# An antibody interface on a Moorena calcium-binding protein

The surface this antibody covers consists of a stretch of exposed loops and the neighbouring strands, including the C-terminal one. The target is a calcium-binding protein from an unclassified Moorena, or possibly one domain of it, and the binder is an Fv with a heavy and a light chain.

Target sequence: MAVVLGVAGLDSIMGFIGGQDRISLEQDTFTALTGTSSGGLDSSEWAVVSDNSQVESSGALIVYNSNTGDLFYNQNGSAGGLGSGAQFATIDTSTSVDFSDFEIV

Starting Fv: VH: QVQLQQSGAEVKKPGESLKISCEASGYTSTSLWIGWVRQMPGKGLEWMGIIHVGDGVTRYSPPFQGQVTITADRSITTAYLEWSSLKASDTAMYYCARRLKGEEGRALDPWGQGTLVTVSS VL: DIQMTQSPDSLAVSLGERATINCESSQTLLQEYYQKNLLAWYQQKPGQPPKLLISWASTRASGVPDRFSGSGSGTSFTLTISSLQAEDVAVYYCQQSYQYPYTFGQGTRLEIK

Here is the predicted structure of the unmutated complex.
């Protein structure tokens, strides 16, 4: 099942199953994303961290904290702060989550 | 109703710089994408690139990467197309167009009226 | 990059007759979430900017006459003008917005026979 994340507020994604469920990211909100030729999130745009303090320094545009389930849009990459980005979701899952679980719409 | 107004026609010599503009009015969305399209005399449409006016994110078609610069001023909802050194081969009609949202199929609507750029010695 | 190929390059059609223009992409344009194709058609009359006719391969833009219709899916698409009018003399372009860089077909010139 696909969940479209586009705007406004912090979404809670419950019962997510990596490898089966999909998270769709609206390009009109996540403007810095380019993705792959198949419409998915590129691996260079994705990172997993264990602590939210690591998010702002990441070079990735979509950063996932595997300990908390938090998802961040790191709009300015490795530059300080998040630019125009923010936390946009929390994923409740017992599975791993990877860039292949995302698509750009 | 969104309208795009482009700056007027330009007659330039090779080596001169140029910056043409595309001003959006009637805009009601927080997200605005403006694309630039070249049409050389008697030729088809060529997508040059696009900018998100709100945050400055740009994408270029490869032939135009490094050849032109696309910028924006969000305070006046205006996109720009700039050459640092014009060539005779830059002679063309240049259109701007708003890219519609993903749910509207990312089509280009509306289009500006065009800016004719003539580069000759 | 996605290549967009139109056929024919030009055609002449009698007033009131059907005109058909084809567009082929080098890869699928289907957006899986929306289950629709990221393919648009534009009309450019002499001396004018292009005008959007069709988005999502088959959705007519506001103000576009019913005689214009789009069809197709995947990699093969068609623009049909069911009853050609004199004002339909133009160049028609298809365009993909599936991935950057967006690309146009080479254009099809439509004339009155």

All structures and binding changes described here are computed, and none is measured in the laboratory. Numbering runs sequentially along each chain, without an antibody scheme. Each candidate is made from, and compared with, the best design so far, called the parent sequence.

## Loops at the starting interface

The first candidate changes light Gln99 to Lys in CDR-L3, where the glutamine rests against target Ser37. It is expected to be a weaker binder and is dropped. No reliable bound arrangement emerges, but a positive charge may suit this uncharged target loop poorly.

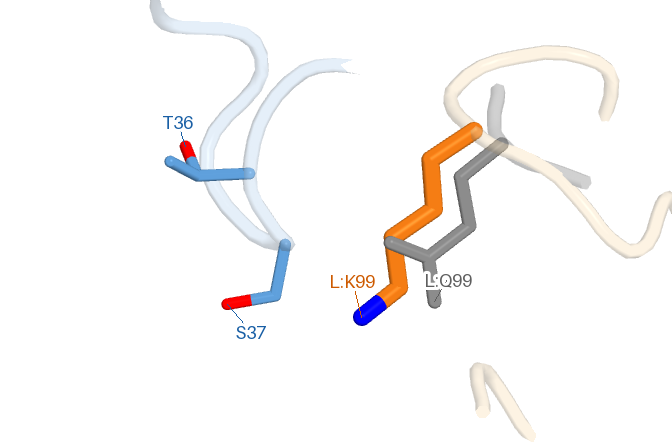
Light Gln99 to Lys beside target Thr36 and Ser37, with the old side chain gray, the new one orange and target residues blue. Dashes in these pictures mark polar contacts in a single prediction; the discussion ignores those that don't recur across predictions.

In CDR-L1, light Tyr34 only grazes target Val105. Swapping light Tyr34 to Met gives what is expected to be a much weaker binder, so the tyrosine stays. The complex cannot be placed with confidence, and so slight an original contact does not explain the loss.

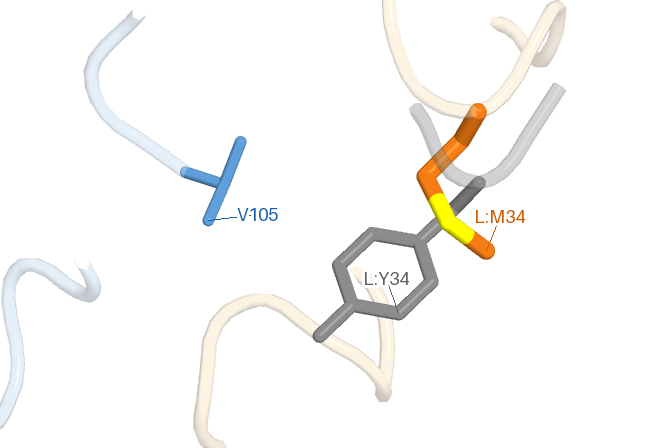
Light Tyr34 to Met near target Val105.

Heavy Gly102 to Tyr alters a CDR-H3 residue whose backbone hydrogen-bonds to target Asp28. Much weaker binding is predicted, and the swap is discarded. There is no dependable complex to inspect, though the loop may need glycine's small size or backbone freedom.

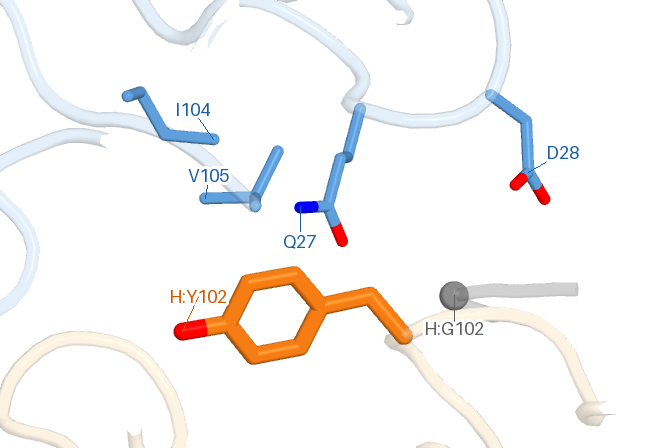
Heavy Gly102 to Tyr with target Gln27, Asp28, Ile104 and Val105.

## The light chain along the target's loop and strands

Light Tyr98 in CDR-L3 brushes target Ser37, Ser38 and Gly39. With light Tyr98 to Leu, predicted binding is about unchanged and the parent sequence stands. Leucine only skims Ser37, and light Gln31 loses contact with target Val105. The tyrosine apparently offers little that leucine cannot replace.

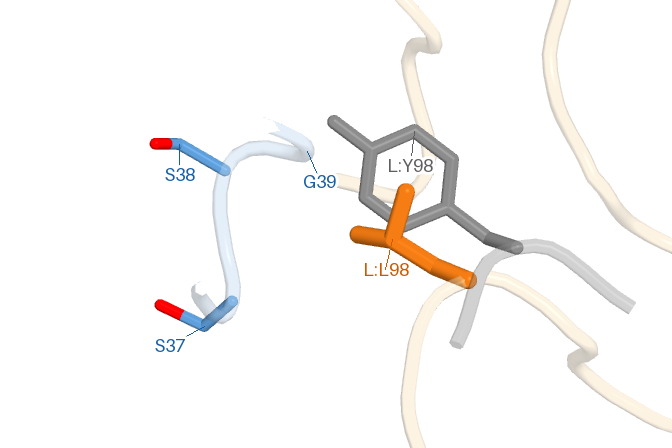
Light Tyr98 to Leu beside target Ser37, Ser38 and Gly39.

Light Tyr98 to Phe removes just the hydroxyl from that loosely touching ring. This candidate is expected to be a stronger binder and becomes the parent sequence. Phenylalanine settles against target Ser38, while light Gln31 gains a hydrogen bond to the backbone of target Ile104. A flat ring probably fits this small-residue surface better without a polar tip to accommodate.

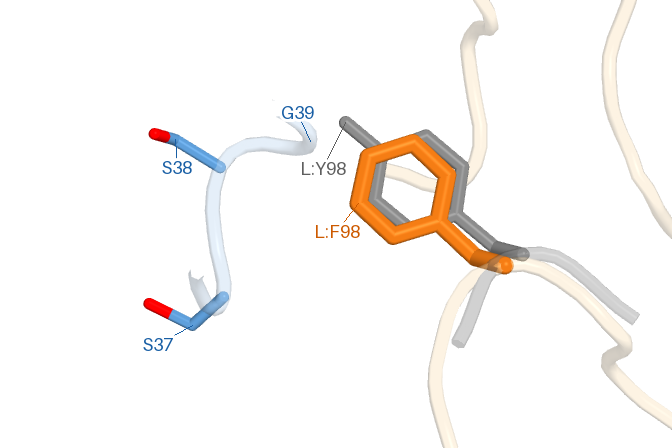
Light Tyr98 to Phe beside target Ser37, Ser38 and Gly39.

Next door, light Gln99 to Ile replaces the side chain lying on target Ser37. Predicted binding strengthens, and the swap is carried forward. Isoleucine covers both target Thr36 and Ser37, and heavy Trp33 now meets target Gln27. A less flexible, uncharged side chain may seat itself more readily along this loop.

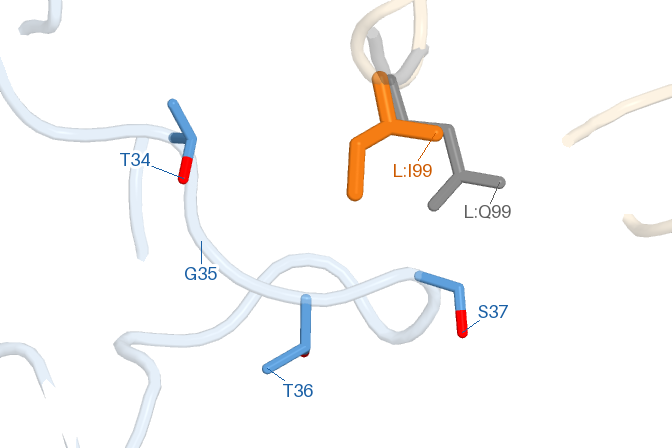
Light Gln99 to Ile against the target loop from Thr34 to Ser37.

The next candidate combines light Glu32 to Tyr with light Ile99 to His. The glutamate, in CDR-L1, has marginal contact with target Glu103, and the isoleucine lies over target Thr36 and Ser37. A stronger binder is expected, so both swaps enter the parent sequence.

Light Tyr32 leans on target Arg22 and forms a backbone hydrogen bond with target Glu103. Its neighbour, light Tyr33, also bonds to Glu103 through its backbone and reaches target Ser24. Light His99 keeps isoleucine's contacts and adds a hydrogen bond to the Thr36 backbone. Relief of repulsion between two glutamates and the added bonds could each help, but neither swap is tested alone.

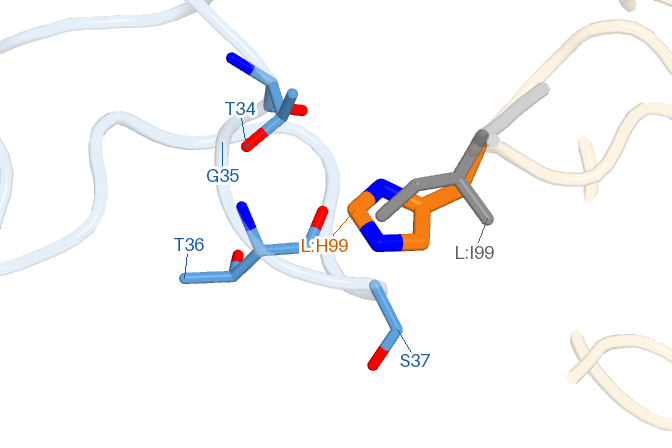
Light Ile99 to His against the target loop from Thr34 to Ser37.

Light Phe98, now lying across target Ser38 and Gly39, is swapped to Ser. The result is expected to be a much weaker binder and is set aside. Serine makes no lasting target contact. In the heavy chain, Trp33 leaves target Gln27, and Arg106 loses the parent sequence's hydrogen bond to the target Val105 backbone. Since leucine can stand in for tyrosine here, the position seems to need bulk, with phenylalanine fitting best.

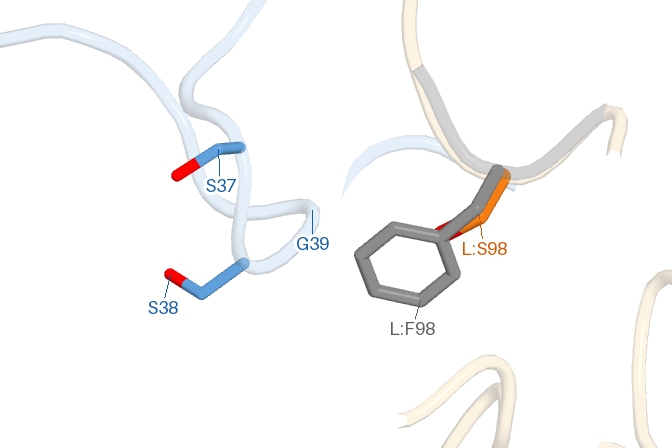
Light Phe98 to Ser beside target Ser37, Ser38 and Gly39.

Light Gln31 to Lys is paired with light Tyr100 to His. The glutamine touches target Val105, while the tyrosine, in CDR-L3, rests on target Gln27 and Thr34. Together the swaps are predicted to weaken binding greatly, and neither is kept. Lysine bonds to the target Ile104 backbone, but histidine hardly reaches Gln27, and the heavy Trp33–Gln27 and Arg106–Val105 contacts disappear. The smaller ring may leave a gap, although the charge on lysine could also be responsible.

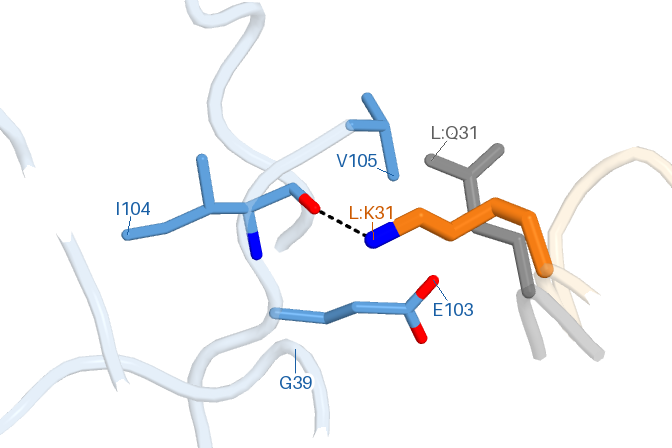
Light Gln31 to Lys with target Gly39, Glu103, Ile104 and Val105.

## The heavy chain around target Asp28

One candidate carries heavy Trp33 to His in CDR-H1 and heavy Lys101 to Tyr in CDR-H3. The tryptophan lies against target Gln27 and Thr31 and hydrogen-bonds to target Asp28, which the lysine just brushes. The pair is expected to make a weaker binder and is dropped. Both new rings touch Asp28 and histidine keeps the hydrogen bond, but tryptophan's other contacts vanish, as does the heavy Gly102 backbone bond. Lost coverage is a plausible cause, though the two effects cannot be separated.

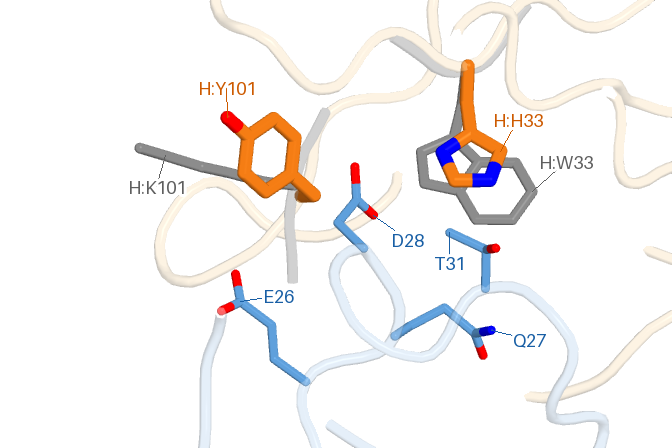
Heavy Trp33 to His and heavy Lys101 to Tyr with target Glu26, Gln27, Asp28 and Thr31.

Heavy Arg99 in CDR-H3 forms a salt bridge with target Asp28 and a hydrogen bond with target Gln27. Changing heavy Arg99 to Ile is expected to yield a far weaker binder, so the arginine remains. Isoleucine finds no stable partner, and the hydrogen bonds from heavy Gly102 and Arg106 also go. A short hydrocarbon cannot balance the aspartate's charge, which likely loosens the whole loop.

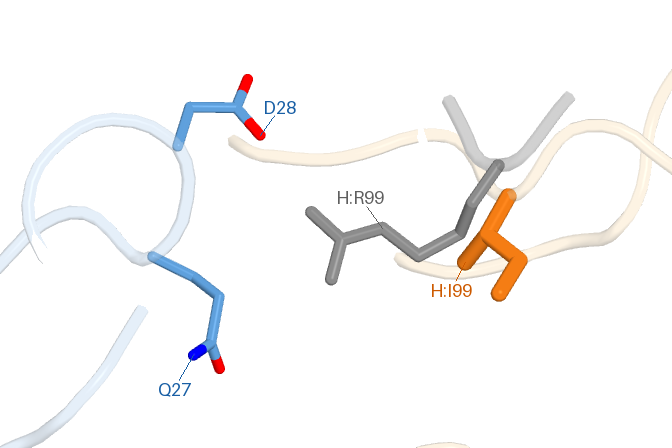
Heavy Arg99 to Ile near target Gln27 and Asp28.

Heavy Lys101 to Arg retains the charge at a position with only glancing contact to target Asp28. The candidate is expected to bind about as well as the parent sequence, which is retained. Arginine lies against Asp28 and forms a salt bridge with target Glu26. If that bridge is exposed, competition from water may cancel its benefit.

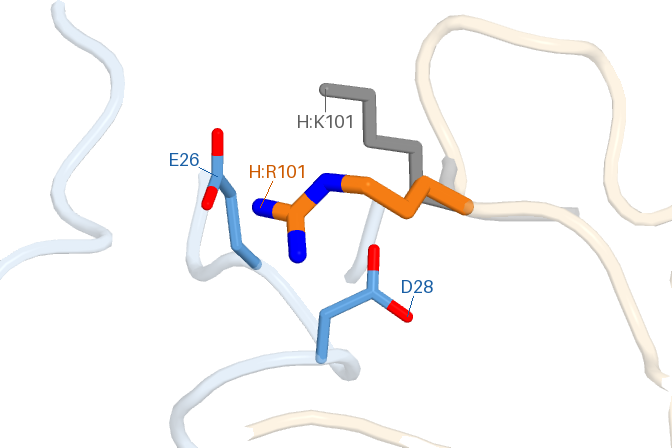
Heavy Lys101 to Arg near target Glu26 and Asp28.

Further along CDR-H3, heavy Arg106 to Tyr replaces the residue bonded to the backbone of target Val105. Predicted binding falls sharply, and the swap is rejected. Tyrosine keeps that bond and touches target Gln27 and Val105, yet the heavy Gly102–Asp28, heavy Trp33–Gln27 and light Gln31–Val105 contacts are lost. The ring may displace its neighbours. Val105 also ends the modelled chain, so its carboxylate may favor a positive partner.

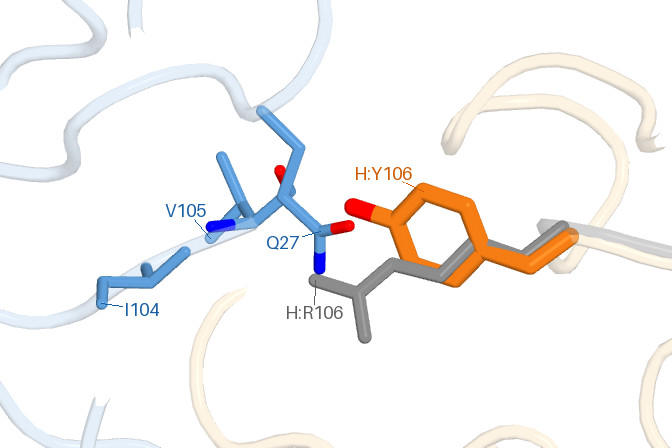
Heavy Arg106 to Tyr with target Gln27, Ile104 and Val105.

Heavy Gly102 to Pro revisits the backbone contact with target Asp28. This candidate is expected to be a much weaker binder and goes no further. Proline touches target Asp28 and Val105 but has no backbone NH to donate, and both the Asp28 bond and the heavy Arg106 bond disappear. Alongside the tyrosine result, this suggests a site that needs a small, flexible residue.

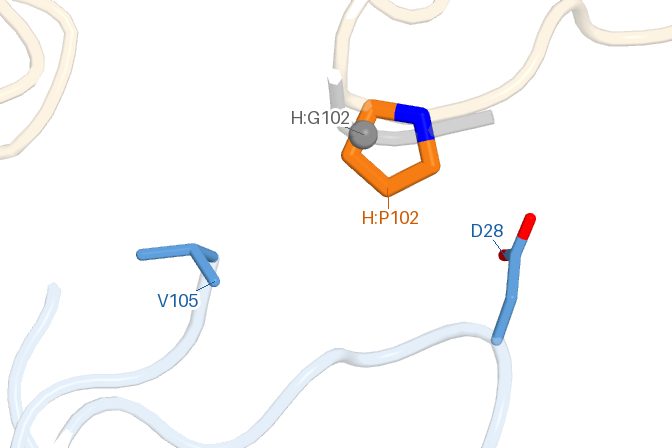
Heavy Gly102 to Pro with target Asp28 and Val105.

## CDR-L3 over the target's serines and glycines

Light Phe98 to Leu is combined with light His99 to Lys. The phenylalanine covers target Ser38 and Gly39, while the histidine lies on target Thr36 and Ser37 and bonds to the Thr36 backbone. A far weaker binder is expected, leaving the parent sequence unchanged. The new residues cover the same target residues, but lysine bonds to the target Gly35 backbone instead, and heavy Arg106 loses its bond to target Val105. These modest shifts do not fully explain the drop. Both swaps may contribute, since leucine and lysine each fared less well than alternatives earlier.

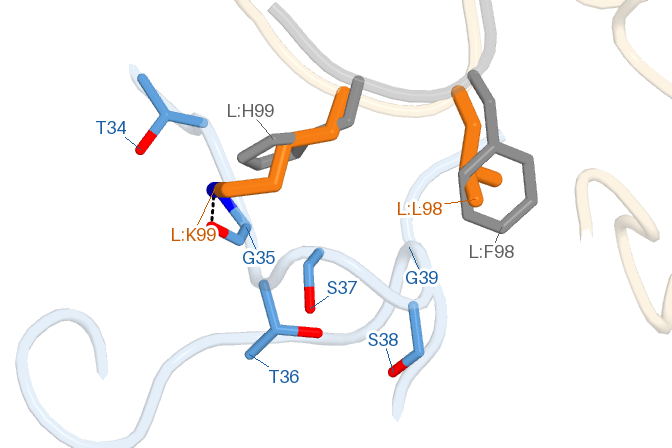
Light Phe98 to Leu and light His99 to Lys along the target loop from Thr34 to Gly39.

## The assembled interface

The best design carries light Glu32 to Tyr, light Tyr98 to Phe and light Gln99 to His, with the heavy chain unchanged. It is expected to be a much stronger binder than the starting Fv, although its modelled interface is only moderately confident.

Final Fv: VH: QVQLQQSGAEVKKPGESLKISCEASGYTSTSLWIGWVRQMPGKGLEWMGIIHVGDGVTRYSPPFQGQVTITADRSITTAYLEWSSLKASDTAMYYCARRLKGEEGRALDPWGQGTLVTVSS VL: DIQMTQSPDSLAVSLGERATINCESSQTLLQYYYQKNLLAWYQQKPGQPPKLLISWASTRASGVPDRFSGSGSGTSFTLTISSLQAEDVAVYYCQQSFHYPYTFGQGTRLEIK

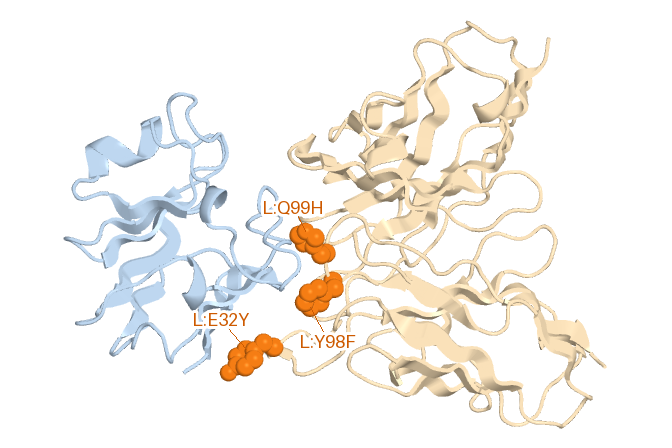
The final complex, with the target pale blue, the binder pale orange and side chains that differ from the start as orange spheres.

Around target Gln27 and Asp28, the predictions favor a charged, hydrogen-bonding arginine at heavy 99 and a glycine at heavy 102. Large rings at heavy Trp33 and light Tyr100 also appear useful, though both were changed only in pairs. Near target Val105, they favor keeping heavy Arg106 and light Tyr34.

Along target Thr36 to Gly39, the predictions favor phenylalanine at light 98 and isoleucine or histidine at light 99. Beside target Arg22 and Glu103, they favor tyrosine over glutamate at light 32, with the caveat that it arrives together with light His99.

The predictions argue against lysine at light 99, a small polar residue at light 98, a bulky or rigid one at heavy 102, and replacing heavy Arg99 or Arg106 with the uncharged residues tried. An extra salt bridge from heavy 101 brings no predicted gain, and added contacts elsewhere do not appear to compensate for disturbing the bonds to target Asp28.